# Minibinder design against a Wohlfahrtiimonas DUF3261 protein

The target is a DUF3261 domain-containing protein from Wohlfahrtiimonas.

Target sequence: MMKWLYTGILLMFLSGCAHPPKLAPTEFHLTQRLIAQLPAPKSHAPFHSQALITTAVRGHELSFMAMVTIQDHTLTLMALTPVGIRVFKTVYDGHTITTEQYLPNIPLPNMPEILGNFMLAHYDAQAWQGHLPETVHIHDAGLTRTLINDAHQTILTIEYVQNGRQKVPVQIHNEVLNYTLTLKNIQ

Starting binder sequence: SEEKVIEIIEAASIIIASAGADEETLKKLYDFLKKNYDKIEEALKGNPKAKKEFEEIIEILEEILS

Predicted structure:
């Protein structure tokens, strides 16, 4: 009788302790259930972007400056306050993400997700081949990019404006995780 | 010091703005700020603007995490 109770209790503990697997260092959540992998940090030529990122939270607007450089198979993202105080620098070499924190003892955000949003906005759909869940597809139409699942539900939308021959991202909206980023490109 | 505390408050805004829906990071930030609440308030007592900004950051975190 006692041995049967221990076996039953152990099975209940094993079932109750089932958590989602840990993400690999370069994986990020597109949704609570869908995981993507960062593509290689490549560019045809050295790339530089500087944008003011604004998000609205409960009627409050919060902003930061993002400076991104892609050179020599390395992506570097510097996050600054709008007045130019450095907060963190993240370096992605295609295998590891290393972060330098300039203000110690503050929790850092999920770096793969931040890099993932940037790369979703800036990289060709082909660069994402094999890096998205098989049920998720990129659809580009005019100045709009959407990530759509097999049920034709929109996961994430990126809006662009035309600037000469280039499209510049101005908004990222994740419908499932329910956040919106507005980008004001400075250069 | 007051300057370092102001930098922490401004960085907290960036963490909230960049976290998306990452409640784990926001919870850690909230716990850090609450643990140090009295020290932060004391450091800012001569700076009403920064004190108001700090209180708004706390309110935003409580709304998100509620």
């Amino acid at each position: 009788m006692m041995k049967w109770l221990y076996t039953g209790i152990l099975l209940m503990f094993l079932s109750g302790c089932a958590h989602p697997p840990k993400l690999a260092p370069t994986e990020f959540h597109l949704t609570q259930r869908l995981i993507a992998q960062l593509p290689a940090p490549k560019s045809h030529a050295p790339f530089h972007s500087q944008a003011l990122i604004t998000t609205a939270v409960r009627g409050h607007e919060l902003s930061f400056m993002a400076m991104v450089t892609i050179q020599d198979h390395t992506l570097t993202l510097m996050a600054l306050t709008p007045v130019g105080i450095r907060v963190f620098k993240t370096v992605y070499d295609g295998h590891t993400i290393t972060t330098e924190q300039y203000l110690p003892n503050i929790p850092l955000p999920n770096m793969p997700e931040i890099l993932g949003n940037f790369m979703l906005a800036h990289y060709d759909a082909q660069a994402w081949q094999g890096h998205l869940p098989e049920t998720v597809h990129i659809h580009d139409a005019g100045l709009t990019r959407t990530l759509i699942n097999d049920a034709h539900q929109t996961i994430l939308t990126i809006e662009y404006v035309q600037n000469g021959r280039q499209k510049v991202p101005v908004q990222i909206h994740n419908e499932v995780l329910n956040y919106t980023l507005t980008l004001k490109n400075i250069q | 010091s007051e300057e370092k505390v102001i930098e922490i408050i401004e960085a907290a805004s960036i963490i909230i703005a960049s976290a998306g829906a990452d409640e784990e990071t926001l919870k850690k930030l909230y716990d850090f700020l609450k643990k140090n609440y009295d020290k932060i308030e004391e450091a800012l007592k001569g700076n009403p603007k920064a004190k108001k900004e700090f209180e708004e950051i706390i309110e935003i975190l409580e709304e998100i995490l509620s």

All structures and outcomes here are computed rather than measured, so every statement about binding is a prediction based on scoring a modeled interface.

## Contacts with target Phe64, Val57 and Arg58

The first mutant combines S18V and I64A. Binder Ser18, in helix 1, lies against target Phe64, Pro109 and Ile114, while binder Ile64, in helix 3, touches target Val57. By the score, the mutant is about level with the start, which remains the working design. Val18 keeps the same neighbors, and Ala64 has no stable contact. Either both changes matter little or they offset each other.

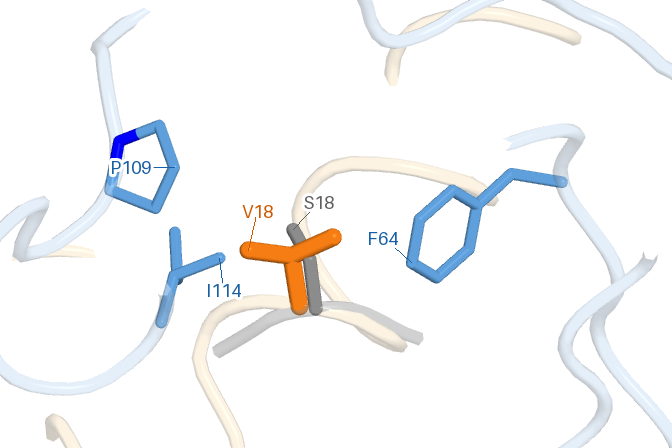
S18V beside target Phe64, Pro109 and Ile114, with the old side chain gray, the new one orange and target residues blue. Each close-up shows one of several predicted models, with close polar atoms joined by dashes; the text counts only contacts that most of the models share.

The next mutant pairs E55K with I64A. In helix 3, binder Glu55 has no regular partner on the target, and Ile64 rests on target Val57. The pair is computed to be neutral and is set aside. Lys55 also finds no partner, and Ala64 again loses Val57, suggesting that this contact contributes little.

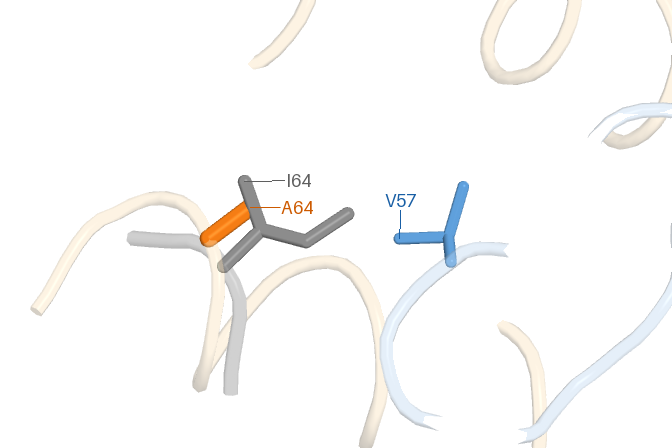
I64A beside target Val57.

K28E and E63D alter binder Lys28, which meets target Pro107 from helix 2, and Glu63, which lies against target Arg58 and hydrogen-bonds to it through backbone. The score hardly moves, so neither is kept. Both replacements preserve these contacts, and neither proline packing nor a backbone bond is likely to demand a particular side chain. New hydrogen bonds from binder Ala17 and Asp22 to target Thr55 and Asn110, respectively, bring no net gain.

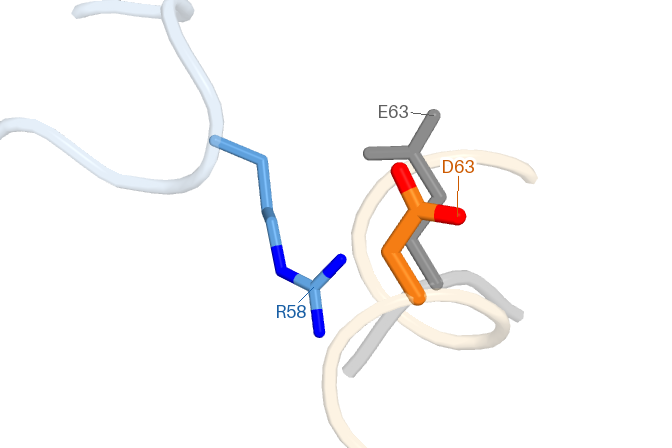
E63D beside target Arg58.

## The end of helix 1 and target Pro109

In the mutant with A19V and D22N, the original residues are peripheral: binder Ala19 grazes target Glu113, and Asp22, in the following loop, grazes target Asn110. The computed effect is negligible, and the working design stands. Val19 reaches target Pro109, but Asn22 only brushes Asn110 and Glu113, perhaps too lightly to matter.

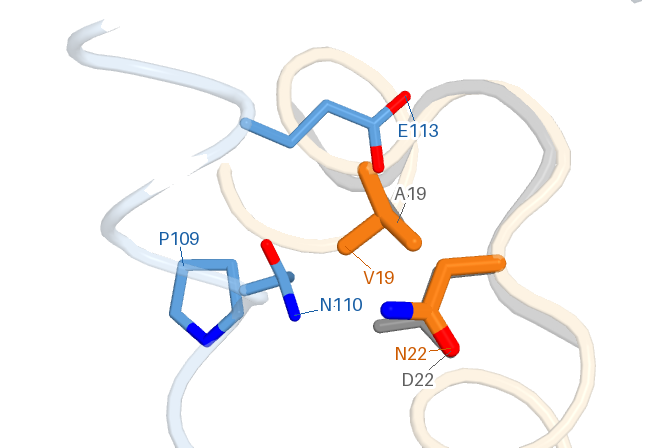
A19V and D22N near target Pro109, Asn110 and Glu113.

S18A, on its own, removes the hydroxyl from the binder serine that faces target Phe64, Pro109 and Ile114. This mutant is superior by the score and becomes the working design. Ala18 retains Phe64 and Pro109. Nearby, binder Ala17 gains a backbone hydrogen bond to target Thr55, and Ala11 picks up target Leu103 and Ile106, although binder Ile8 and Glu63 lose some packing. Alanine favors helices and avoids burying a polar group among nonpolar neighbors. Since valine brought no gain alongside I64A, small size may also count.

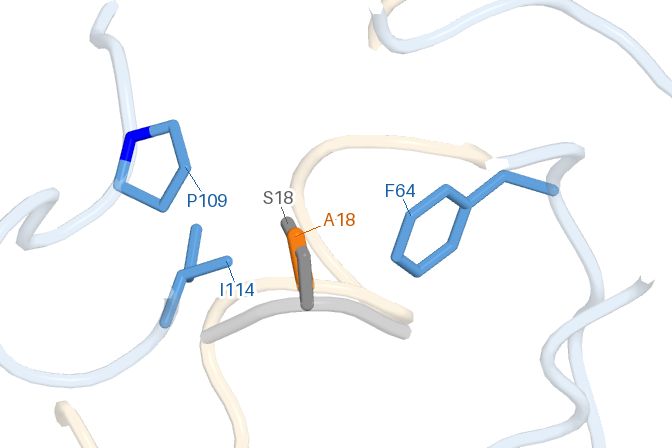
S18A beside target Phe64, Pro109 and Ile114.

## The target's Val87 patch and binder helix 3

I14H and E63N come together. Binder Ile14, in helix 1, sits on target Phe64, Thr81 and Val87, and Glu63 now touches and hydrogen-bonds to target His60. The combination is computed to be unfavorable and is dropped. The model cannot place this binder with confidence, so its new contacts are unknown. A polar ring may fit poorly on that largely nonpolar patch, but the change at position 63 could also be responsible.

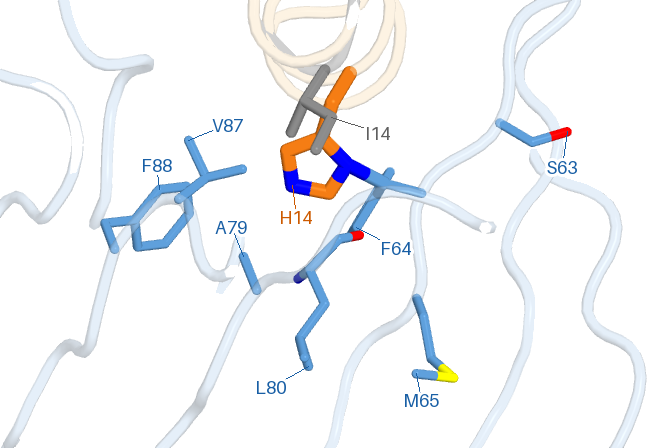
I14H near target Phe64, Leu80, Val87 and Phe88.

Another mutant carries I14V and I64L, changing the binder isoleucine on target Phe64, Thr81 and Val87 and the one on target Val57. By the score it is far superior, and both mutations enter the working design. Val14 keeps all three neighbors with a shorter side chain. Leu64 keeps Val57 and adds packing and a backbone hydrogen bond with target Arg58. Binder Ala11 shifts from target Leu103 and Ile106 to Val87. The helices may be seating more comfortably, though neither mutation can be credited alone.

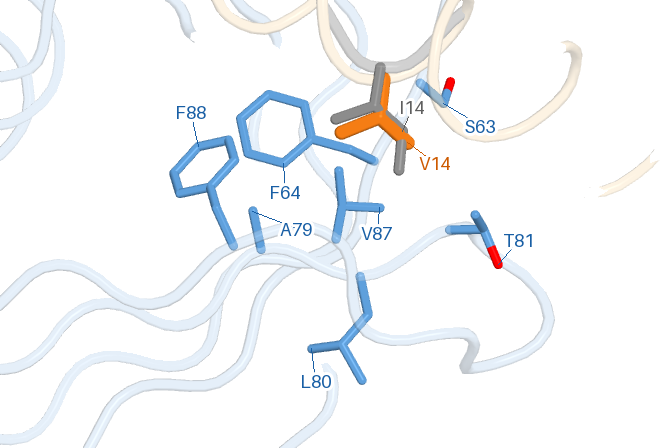
I14V among target Phe64, Thr81, Val87 and Phe88.

## The binder loop and target Glu113 and Tyr179

G20F and D22N both fall in the loop after helix 1. Binder Gly20 only skims target Thr55 and Val57, and Asp22 skims target Pro109 and Asn110. This pair is computed to be favorable and is carried forward. Phe20 nestles among target Phe64, Glu113, Ile114, Asn117, Tyr179 and Leu181, while Asn22 touches and hydrogen-bonds to Glu113. Binder Ile15 and Leu29 lose target Ile106 and Pro107, respectively. The ring plausibly fills a mostly hydrophobic pocket, and the amide removes a negative charge near a glutamate. D22N brought no gain earlier with A19V, which points toward Phe20 without isolating it.

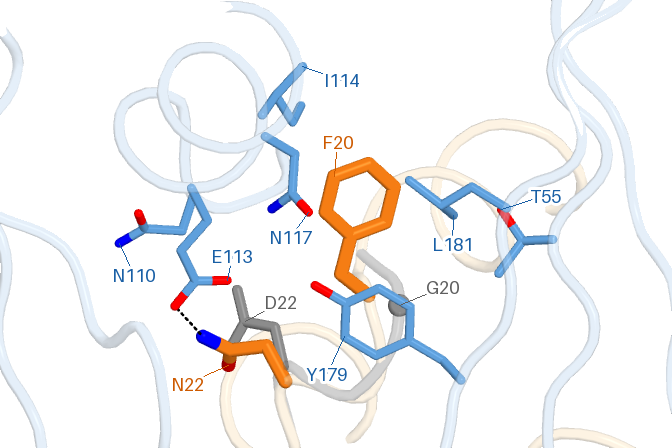
G20F and D22N near target Glu113, Ile114, Asn117, Tyr179 and Leu181.

V5A and A21N change binder Val5, a helix 1 residue with no lasting target contact, and loop residue Ala21, which rests on target Tyr179. The mutant is neither superior nor inferior by the score and is not retained. Ala5 stays out of contact. Asn21 keeps Tyr179, adds target Val57 and hydrogen-bonds to the backbone of target Leu177. Such a bond may only repay the cost of taking an amide out of water.

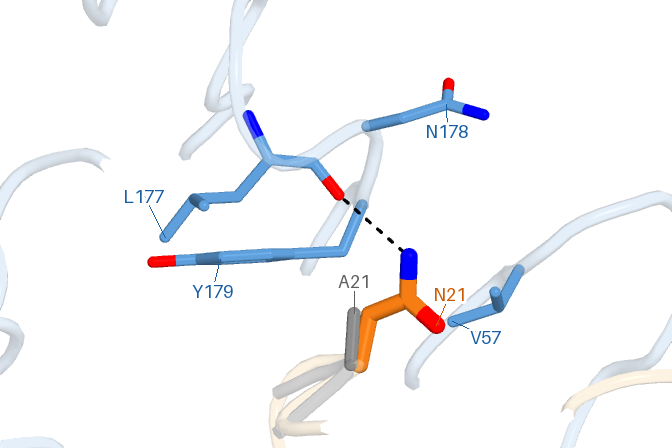
A21N beside target Val57, Leu177 and Tyr179.

## Packing around the target's proline-rich loop

The next mutations are I15A and A18S, both in helix 1. Binder Ile15 contacts target Phe88 and Pro109, and Ala18 contacts target Phe64 and Pro109. The mutant proves inferior by the score, leaving the working design unchanged. Ala15 barely reaches target Pro107 and Pro109, and Ser18 touches Phe64 and Ile114. Lost hydrophobic packing and the returning hydroxyl probably both contribute, despite new contacts between the start of helix 1 and target Leu103 and Pro104.

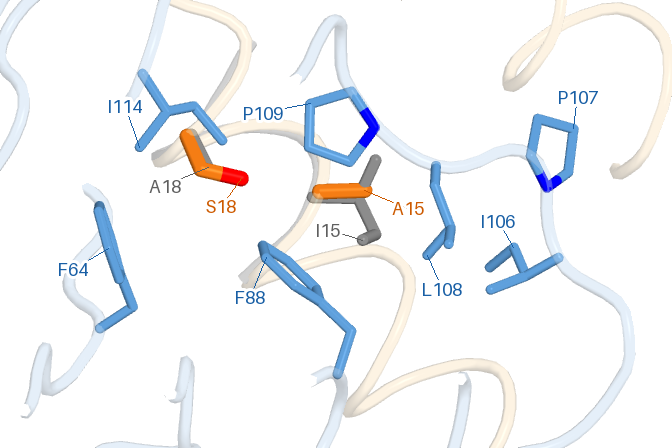
I15A and A18S near target Phe64, Phe88, Pro107, Pro109 and Ile114.

I15E and F32D replace binder Ile15, on target Phe88 and Pro109, and Phe32, which lies along target Asn105, Ile106 and Pro107 from helix 2. Together they are computed to be strongly unfavorable and are discarded. Glu15 touches Ile106 and Pro109 but loses Phe88, and Asp32 keeps only Pro107. Carboxylates are costly to bury without polar partners, which likely explains the drop, although each one's share is unknown.

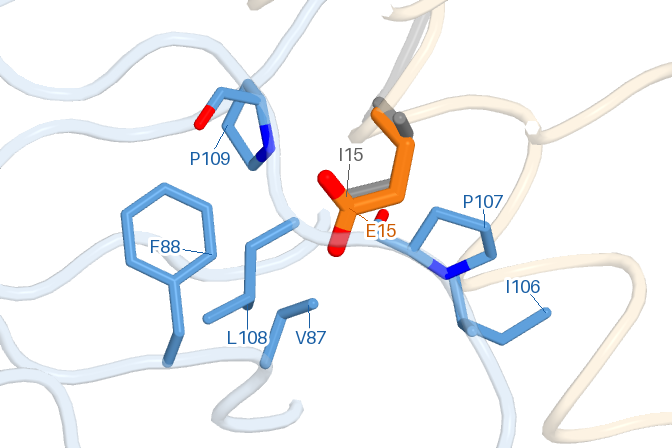
I15E near target Phe88, Ile106 and Pro109.

With A18L and F20G, bulk moves from the binder loop to helix 1. Ala18 starts against target Phe64 and Pro109, and Phe20 in the pocket that includes target Ile114, Tyr179 and Leu181. The score marks this mutant as inferior, and it is not adopted. Leu18 adds target Phe88 and Ile114, but binder Ile15 loses Phe88, and Gly20 makes no consistent contact. Vacating the pocket is a likely cost, and leucine may also crowd its neighbors.

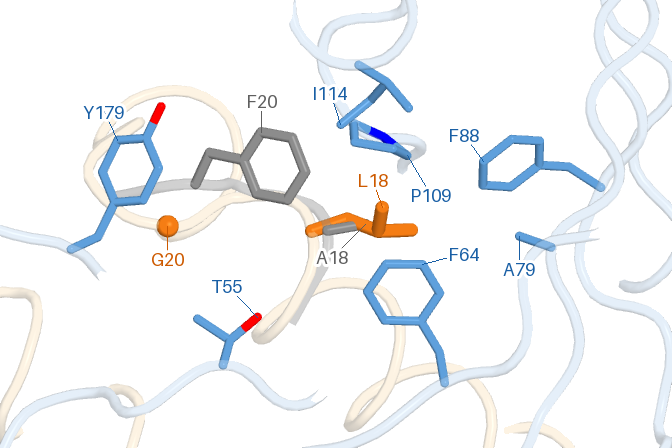
A18L and F20G near target Phe64, Phe88, Pro109, Ile114 and Tyr179.

F20M and F32M exchange two binder rings, Phe20 in that pocket and Phe32 along target Asn105, Ile106 and Pro107. The result is computed to be about even, and the working design keeps its phenylalanines. Met20 holds every pocket neighbor except target Phe64, and Met32 holds Ile106 and Pro107. Both sites seem to accept a large nonpolar side chain without requiring an aromatic one.

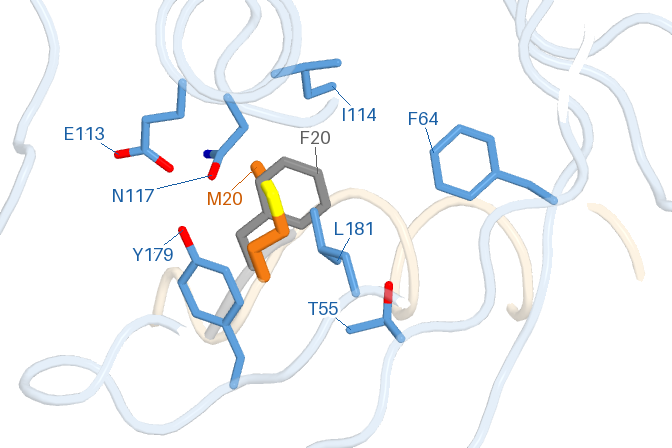
F20M among target Phe64, Glu113, Ile114, Asn117, Tyr179 and Leu181.

## The flanks at target Val87 and Leu62

A11Y and I57Y enlarge binder Ala11, which touches target Val87 from helix 1, and Ile57, which grazes target Leu62 from helix 3. This mutant is inferior by the score and is left behind. Tyr11 contacts target Val87, Tyr102, Leu103 and Ile106 and hydrogen-bonds to the backbone of target Arg86, while Tyr57 rests on Leu62. However, binder Glu7 loses Leu103 and binder Ile60 loses Leu62. The rings may displace existing packing, so added contacts need not mean stronger predicted binding.

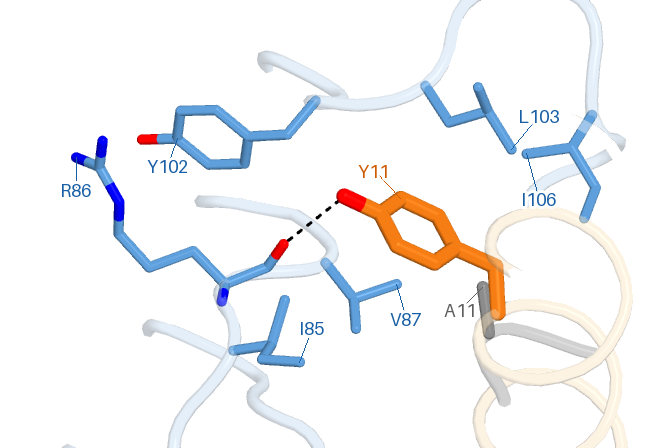
A11Y near target Arg86, Val87, Tyr102, Leu103 and Ile106.

S13K lengthens binder Ser13, a helix 1 residue in faint contact with target Leu62. It is computed to be essentially neutral and is not kept. Lys13 lies against Leu62 while binder Ile60 loses it, apparently trading one contact for another.

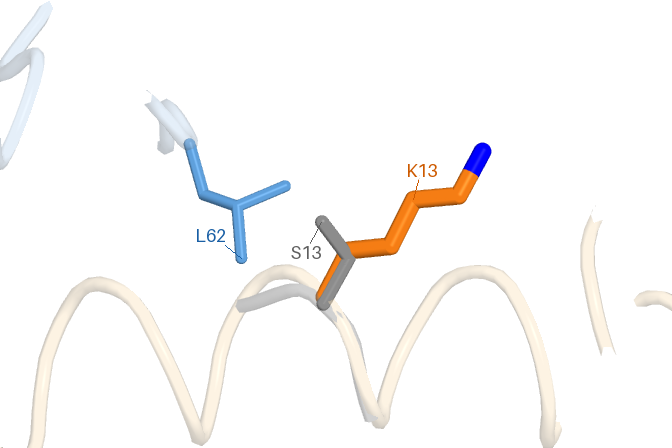
S13K beside target Leu62.

## What the target wants from a binder

The best design carries I14V, S18A, G20F, D22N and I64L. It is far superior to the start by the score, and its interface is predicted with confidence.

Final binder sequence: SEEKVIEIIEAASVIIAAAFANEETLKKLYDFLKKNYDKIEEALKGNPKAKKEFEEIIEILEELLS

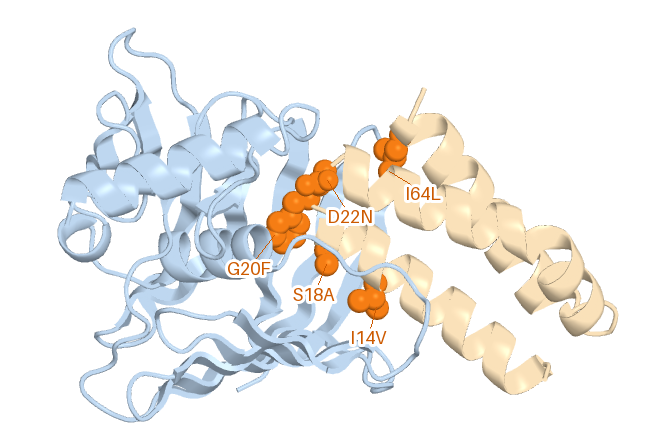
The final complex, with the target pale blue, the binder pale orange and side chains that differ from the start as orange spheres.

The predictions favor a closely fitted, nonpolar face on binder helix 1: valine at position 14 against target Phe64, Thr81 and Val87, isoleucine at 15 against target Phe88 and Pro109, and alanine at 18 against target Phe64 and Pro109. They also favor large hydrophobic side chains, phenylalanine or methionine, at binder position 20 in the target's Ile114, Tyr179 and Leu181 pocket and at 32 along its proline-rich loop. At the edges, the preferred design has Asn22 bonding to target Glu113 and Leu64 beside target Val57 and Arg58.

The models disfavor combinations that put charge at binder positions 15 and 32, histidine at 14, or tyrosines at 11 and 57, as well as those that shrink 15 or empty the pocket at 20. Most of these lessons come from paired mutations, and only Ala18 has a predicted benefit shown in isolation.